Designing a nanobody against nucleoid-associated protein A2290_00525

The target, from Saganbacteria: MVFGNLGNMGNMMKQAMEMQKNLKRIKDELKHARYDSEEGGVSVVVNGDMEIQEIKIPTGIDERRLEDTVKKAVNKALKKAKDDAAGKLKNITGGMSIPGLT

The starting binder, a 125-residue nanobody: QVQLVETGGGLVQTGGSLRLSCKASGRTDYISTYGWFRQAPGKERDFVAKIRRIRGITTYADSVKGRFTISRDNASNMVYLLMNNLKPEDTAVYYCAAATGYYDDDNAAENYGYWGQGTQVTVSS

Predicted starting complex, target first:
């Protein structure tokens, strides 16, 4: 039983190296991906590395709700980015979740 | 889940016009970009135009710039492609596409996760 696993360990090592290469490629691609959202006239763009690229706030917006509106727009864009990144990573891991990424 | 259904294809003479429509349904609030692609017989699927859902910024393939106009109506979840001055080389199946995200400098079909079934446009001499 034990000796039959040596060939499987070699195949698993090869698969792990390919997965590492694919994860690096996906991470680099996500840095260039853009996701936008709109809430109450405020629009936000983020990238797949969860960095805010742009916030646009219209003139004449109600200042009493401004902070909440911006927060909602940012979180909406980040959720799009998170969901898309999770989907891409799920495809290359065969459905397995990656700790710390979800 | 997003579903896309194209209509408006048909047969038209060279120099004529057609307007394609695409109805989007489902989780359309997750869509950042709509696109139109086309596939001629024996060829790969080619980019035609795209529009950012929220800001309405458009991009066109060079071969259709000045002749085609992409637009959208977010209230009705409609995407349109107005095709003017049609040529025989415009003959193809046209596909509506949608994506959760976008790339500023990459129009590849692989960036789109949702596709319609396509509508045939035939431009006769």
């Amino acid at each position: 039983m034990v000796f039959g696993n040596l060939g499987n360990m070699g195949n698993m090592m090869k698969q792990a190296m390919e997965m590492q290469k694919n994860l690096k490629r996906i991470k680099d691609e996500l840095k260039h991906a853009r996701y936008d959202s709109e809430e109450g006239g405020v629009s936000v763009v983020v990238n797949g590395d969860m960095e805010i690229q742009e916030i646009k706030i219209p003139t004449g917006i109600d200042e009493r709700r401004l902070e909440d509106t911006v927060k909602k727009a940012v979180n909406k864009a980040l959720k799009k980015a998170k969901d898309d990144a999770a989907g891409k990573l799920k495809n290359i891991t065969g459905g397995m979740s990656i700790p710390g990424l979800t | 889940q997003v579903q896309l259904v194209e209509t408006g294809g048909g047969l038209v003479q060279t120099g004529g016009s057609l307007r394609l429509s695409c109805k989007a349904s489902g989780r359309t609030d997750y869509i950042s970009t709509y696109g139109w692609f086309r596939q001629a017989p024996g060829k790969e699927r080619d980019f035609v135009a795209k529009i950012r859902r929220i800001r309405g910024i458009t991009t066109y393939a060079d071969s259709v710039k000045g002749r085609f106009t992409i637009s959208r109506d977010n209230a009705s979840n409609m995407v349109y492609l107005l095709m003017n001055n049609l040529k025989p080389e415009d003959t193809a199946v046209y596909y509506c596409a949608a994506a959760t995200g976008y790339y500023d400098d990459d129009n590849a079909a692989e960036n789109y996760g949702y596709w319609g079934q396509g509508t045939q446009v035939t431009v006769s001499s």

The site combines target strands, carrying D36, E38 and E54, with a helix carrying K80, D83 and D84. Initially, binder Y30 in CDR1 lies against that helix. Binder R52, I54 and R55 in CDR2 meet the strands, while Y102 and Y103 in CDR3 cover target H32 to D36. Numbering is sequential along each chain, not by an antibody scheme. All structures and outcomes here are computed, with no experimental confirmation. Each design modifies the incumbent, the best design so far.

1. Consider S to G at position 32 with T to F at position 100, a pair predicted to improve binding. Binder T100 only grazes the target, whereas F100 rests against target D84. G32 keeps a faint contact with target D36, and binder R27 gains a salt bridge to target D83. Closer contact with the helix may explain the gain, though neither swap is isolated. Both carry forward.

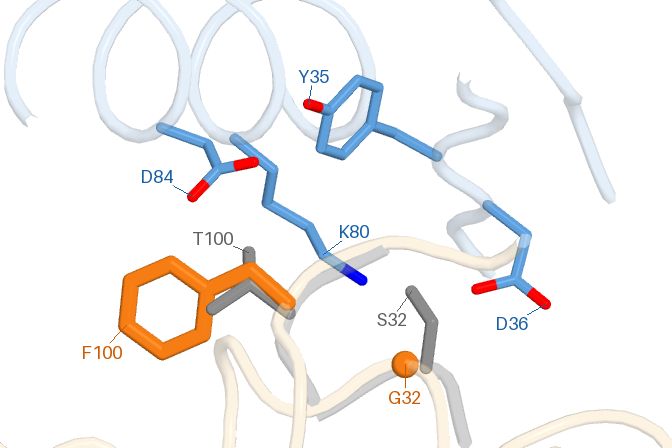
S to G at 32 and T to F at 100 near target Y35, D36, K80 and D84, with old side chains gray, new ones orange and target residues blue. Each close-up shows one of several predicted models, with close polar atoms joined by dashes; the text goes by what most predictions agree on, which may be fewer bonds.

2. Swapping I to Y at position 54 and Y to M at position 103 is expected to make the binder looser than the incumbent. Y54 covers target D36, S37 and E38, as isoleucine does. M103 keeps target A33 but loses H32, suggesting that a flexible chain covers this patch less well than a ring. The incumbent stays.

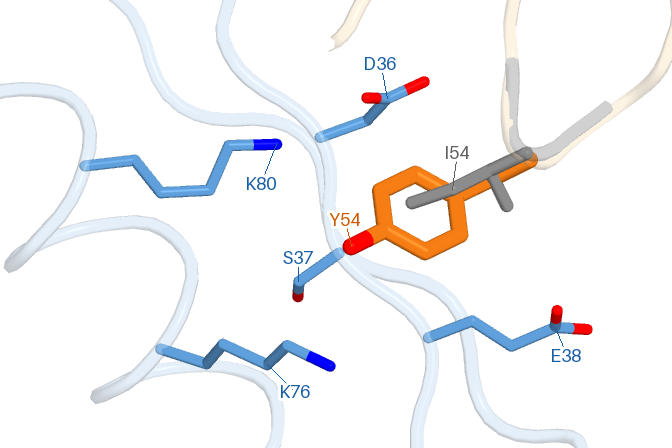
I to Y at 54, with target D36, S37 and E38.

3. With the incumbent as the baseline, I to L at position 31 plus R to Y at position 55 lowers predicted affinity. Either residue at 31 only brushes target K80. Y55 removes a positive charge near target K56 and settles against target D36. That looks favorable, so the contacts do not explain the loss. Neither swap is kept.

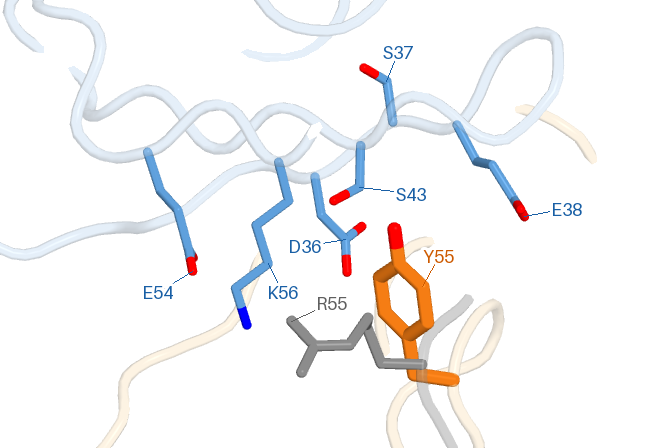
R to Y at 55, with target D36, E54 and K56.

4. Consider I to V at position 31 with Y to D at position 102, which greatly worsens modelled binding. Position 31 remains peripheral. D102 preserves the backbone hydrogen bond to target R34 but loses the ring's packing against target R34 and D36. Binder Y103 trades target H32 for a hydrogen bond to D84, and binder R27 loses its salt bridge. Lost packing and an added negative charge near target D36 are plausible causes. The incumbent stands.

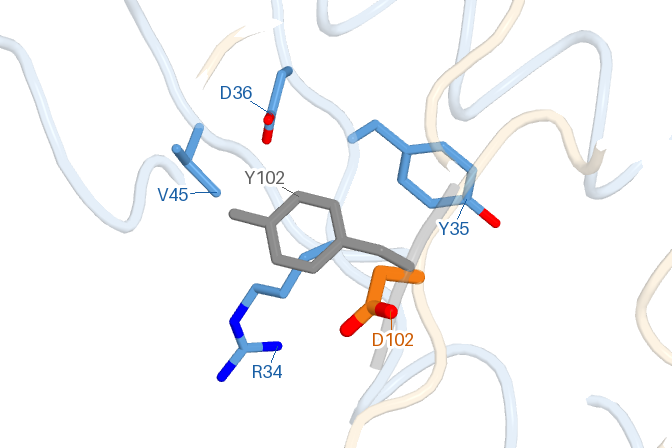
Y to D at 102, with target R34, D36 and V45.

5. Swapping R to N at position 55 and F to M at position 100 is predicted to make the binder neither tighter nor looser. N55 makes no stable contact, but the incumbent's R55 offers only a like charge near target K56, so there may be little to lose. M100 reaches target D83 as well as D84, while binder R27 loses its salt bridge. The swaps are not adopted.

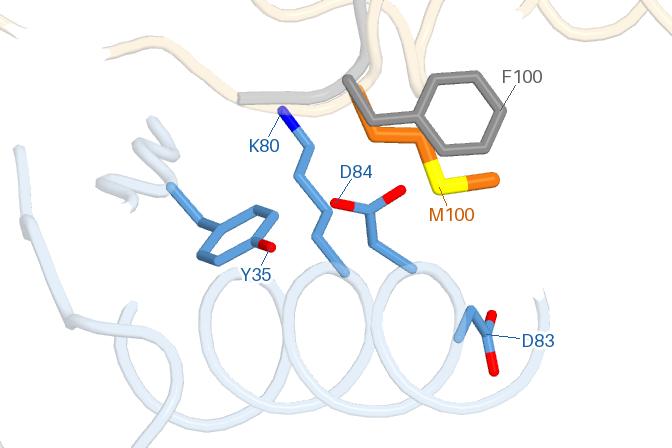
F to M at 100, with target K80, D83 and D84.

6. Against the incumbent, F to I at position 100 plus A to R at position 109 keeps predicted affinity near baseline. I100 adds target Y35 and K80 to the contact with D84, and neither residue at 109 engages the target. Binder R27 again loses its salt bridge, perhaps offsetting the broader packing. The incumbent is unchanged.

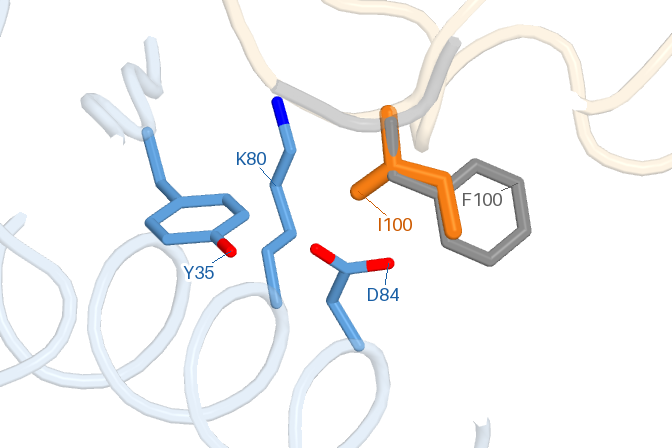
F to I at 100, with target Y35, K80 and D84.

7. Consider I to Y at position 54 with R to W at position 55, which sharply worsens computed binding. Y54 retains target E38 but loses D36 and S37, while W55 leans on target K56. Since Y54 keeps those strand contacts in design 2, two adjacent bulky rings may be hard to seat here. Both swaps are dropped.

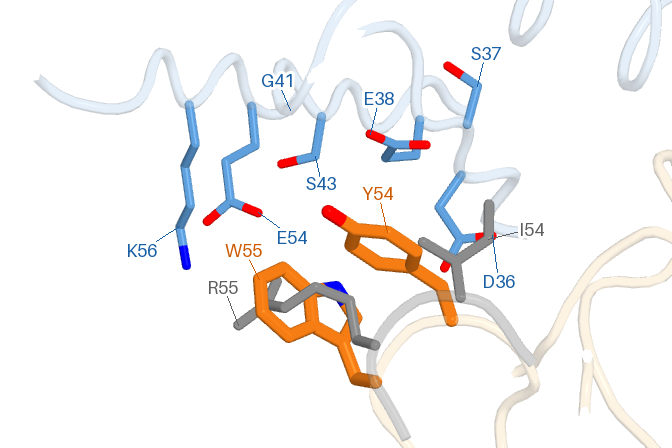
I to Y at 54 and R to W at 55, with target D36, S37, E38 and K56.

8. Swapping Y to H at position 30 and R to T at position 52 is expected to make the binder much looser. Binder Y30 hydrogen-bonds to target K79 and D83 and lies against K80 and D83, whereas histidine hardly reaches them. Short, neutral T52 gives up the salt bridge to target D36. Either loss could be responsible, and the incumbent remains.

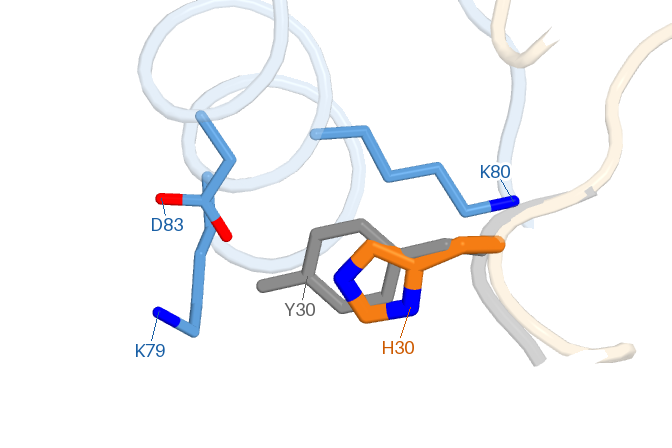
Y to H at 30, with target K79, K80 and D83.

9. Relative to the incumbent, I to N at position 54 plus Y to D at position 102 lowers predicted affinity greatly. The complex cannot be modelled reliably, so the new contacts are unknown. Both original side chains pack around target D36, and small polar replacements may leave too little surface to seat the binder. Neither is kept.

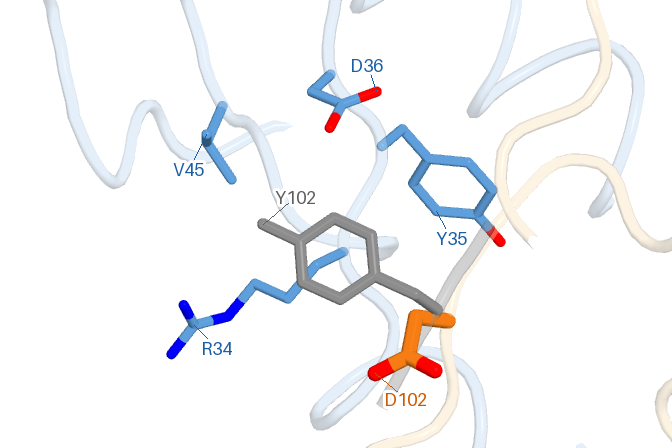
Y to D at 102, with target R34, Y35 and D36.

10. Consider G to D at position 101 with Y to I at position 102, which leaves predicted binding about the same. Where glycine only skims the target, D101 contacts target A33 and hydrogen-bonds to the backbone of R34. I102 keeps tyrosine's backbone bond and packing and adds target V45. Hydrophobic bulk may therefore serve at 102 without a ring, although D101 could be compensating. The incumbent stays.

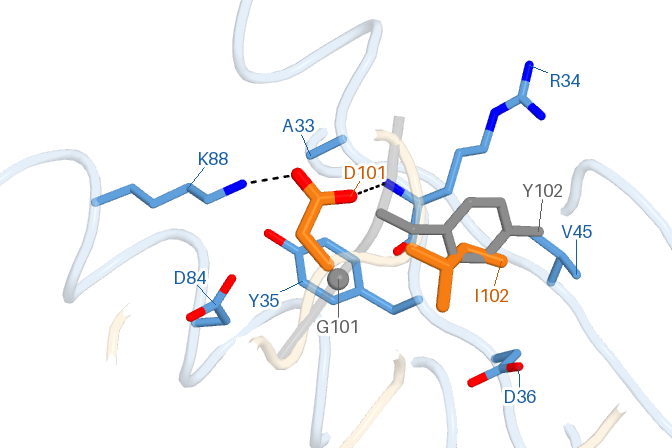
G to D at 101 and Y to I at 102, with target A33, R34, D36 and V45.

11. Swapping Y to R at position 30 and I to P at position 54 is predicted to make the binder far looser. R30 forms a salt bridge with target D83, but forfeits the ring's packing and brings positive charge near target K79. P54 retains the strand contacts, though proline may strain the loop. New bonds from binder R55 and Y102 to target D36 apparently cannot compensate. The pair is discarded.

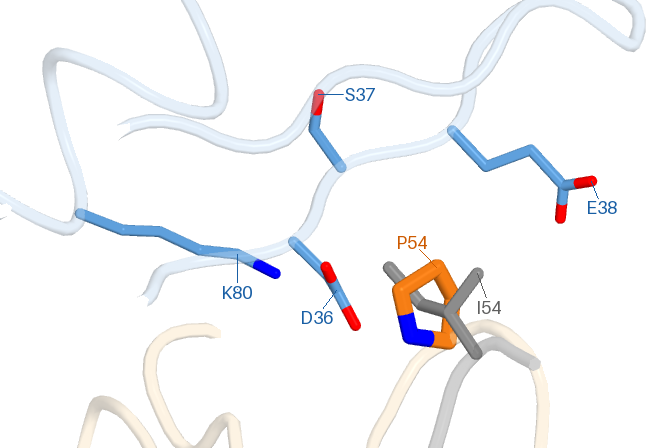
I to P at 54, with target D36, S37 and E38.

12. With the incumbent as the baseline, D to N at position 29 plus Y to F at position 30 holds computed affinity about level. Position 29 still just grazes target K80. F30 loses tyrosine's hydrogen bonds but lies against target K79, K80 and D83, suggesting that the ring matters more than its hydroxyl. The incumbent is retained.

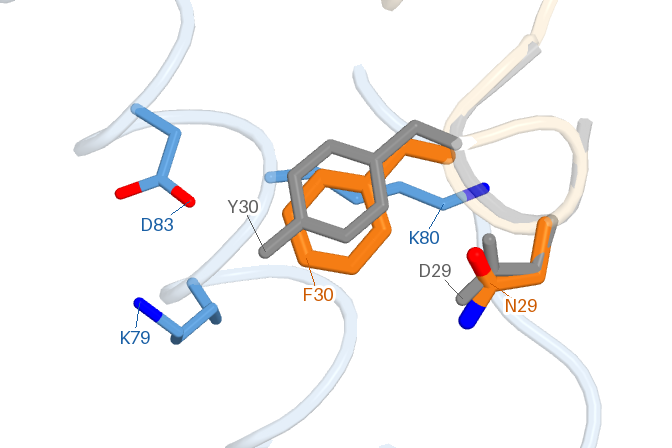
D to N at 29 and Y to F at 30, with target K79, K80 and D83.

13. Consider Y to L at position 30 with Y to H at position 102, which worsens modelled binding. L30 makes only glancing contact with target K80 and D83. H102 keeps the backbone bond to target R34 without tyrosine's packing, and binder R27 loses its salt bridge. Both replacements seem to cover their patches less fully, and neither carries forward.

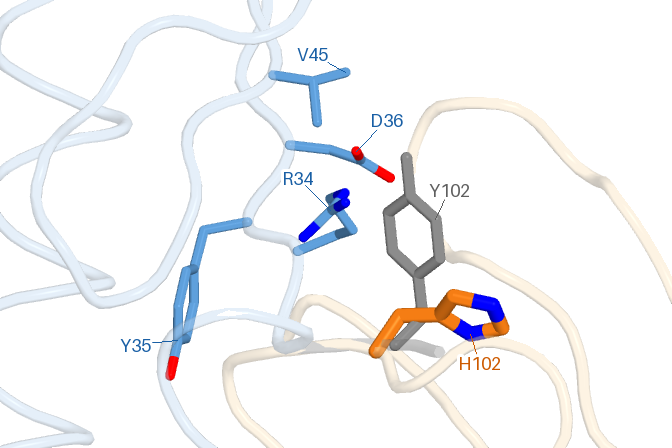
Y to H at 102, with target R34, D36 and V45.

14. Swapping G to S at position 32 and G to P at position 101 is expected to make the binder tighter. The restored serine hydrogen-bonds to target D36, and P101 replaces glycine's faint contacts with packing against target A33, Y35 and D84. Binder F100 gains target Y35 and K80, and binder Y103 hydrogen-bonds to target E29, although binder R27 and R52 lose salt bridges. Proline may fill space and stiffen CDR3, but its share cannot be separated from serine's. This design becomes the incumbent.

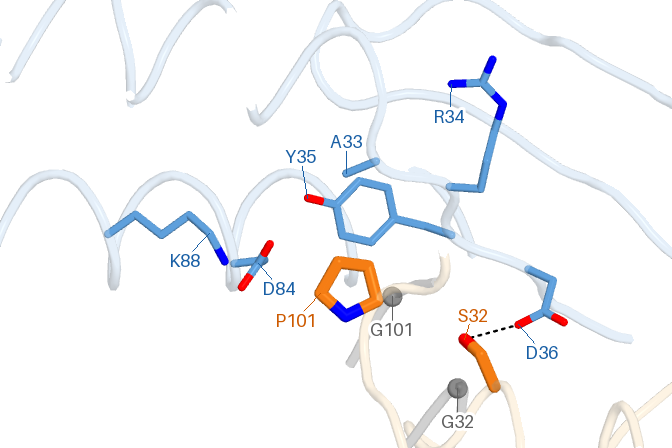
G to S at 32 and G to P at 101, with target A33, Y35, D36 and D84.

15. Against this incumbent, F to N at position 100 plus Y to Q at position 102 lowers predicted affinity steeply. N100 gives up packing against target Y35, K80 and D84, and Q102 keeps only the backbone bond to target R34. As in designs 4 and 13, lost packing at 102 is a plausible cause, though the second swap may contribute. Both are dropped.

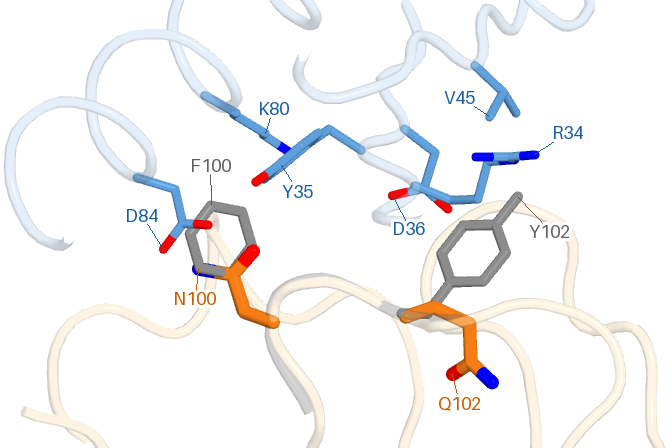
F to N at 100 and Y to Q at 102, with target R34, Y35, D36, K80 and D84.

16. Consider R to N at position 55 with F to Y at position 100, which is predicted to worsen binding. Y100 preserves the ring's contacts and adds a hydrogen bond to the backbone of target K80. In this incumbent, binder R55 hydrogen-bonds to target S43, forms a salt bridge with E54 and rests on K56. N55 loses all of these, which may explain the contrast with design 5, where arginine had less to give up. The incumbent stands.

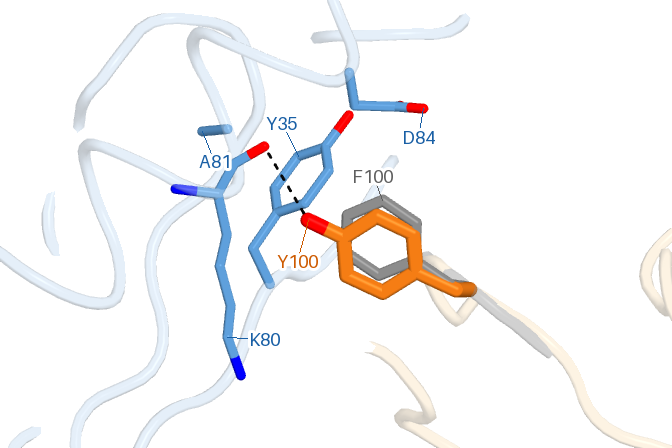
F to Y at 100, with target Y35, K80 and D84.

17. Swapping T to I at position 33 and F to S at position 100 is predicted to make the binder tighter. Neither residue at 33 has a stable target contact, and S100 sheds the ring's packing, so local contacts do not explain the gain. The loops may instead resettle. Binder Y30, through its backbone, and S32 gain hydrogen bonds to target K80, while binder R52 pairs with target E54 and binder R53 no longer brings its charge near target K80. Hydrogen bonds from binder D29 to target K80 and binder Y30 to target D83 disappear. Both swaps are kept.

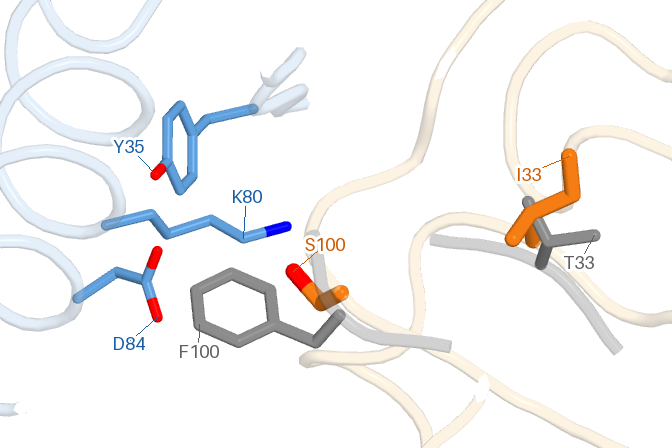
T to I at 33 and F to S at 100, with target Y35, K80 and D84.

Design 17 is the best overall, with a confidently modelled interface and far better predicted binding than the start. Its net swaps are T to I at position 33, T to S at position 100 and G to P at position 101.

Its sequence: QVQLVETGGGLVQTGGSLRLSCKASGRTDYISIYGWFRQAPGKERDFVAKIRRIRGITTYADSVKGRFTISRDNASNMVYLLMNNLKPEDTAVYYCAAASPYYDDDNAAENYGYWGQGTQVTVSS

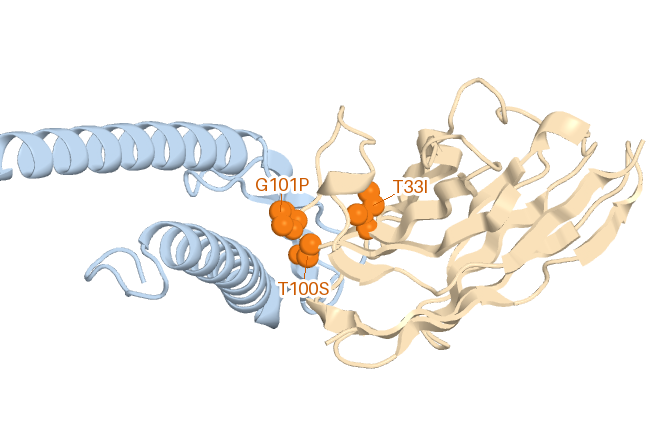
The final complex, with the target pale blue, the binder pale orange and side chains that differ from the start as orange spheres.

Against this target, the predictions favor a binder that packs against both helix and strands. Because every swap comes paired, the preferences at single positions are inferences. Binder position 30 appears to want tyrosine or phenylalanine against target K80, and position 54 isoleucine across target D36 to E38. Position 102 suits tyrosine, or perhaps isoleucine, which adds packing to the backbone bond with target R34. Tyrosine at 103 covers target E29, H32 and A33.

Around these, the favored binder has S32 hydrogen-bonding to target D36 and K80, R52 and R55 pairing with target E54, and P101 against target A33 to Y35. Position 100 need not be large, at least alongside I33. The predictions disfavor polar replacements that lose packing at 102, histidine, leucine or arginine at 30, and tyrosine, asparagine or proline at 54. They also argue against bulky rings at 55, and against removing that arginine when it is engaged with the target.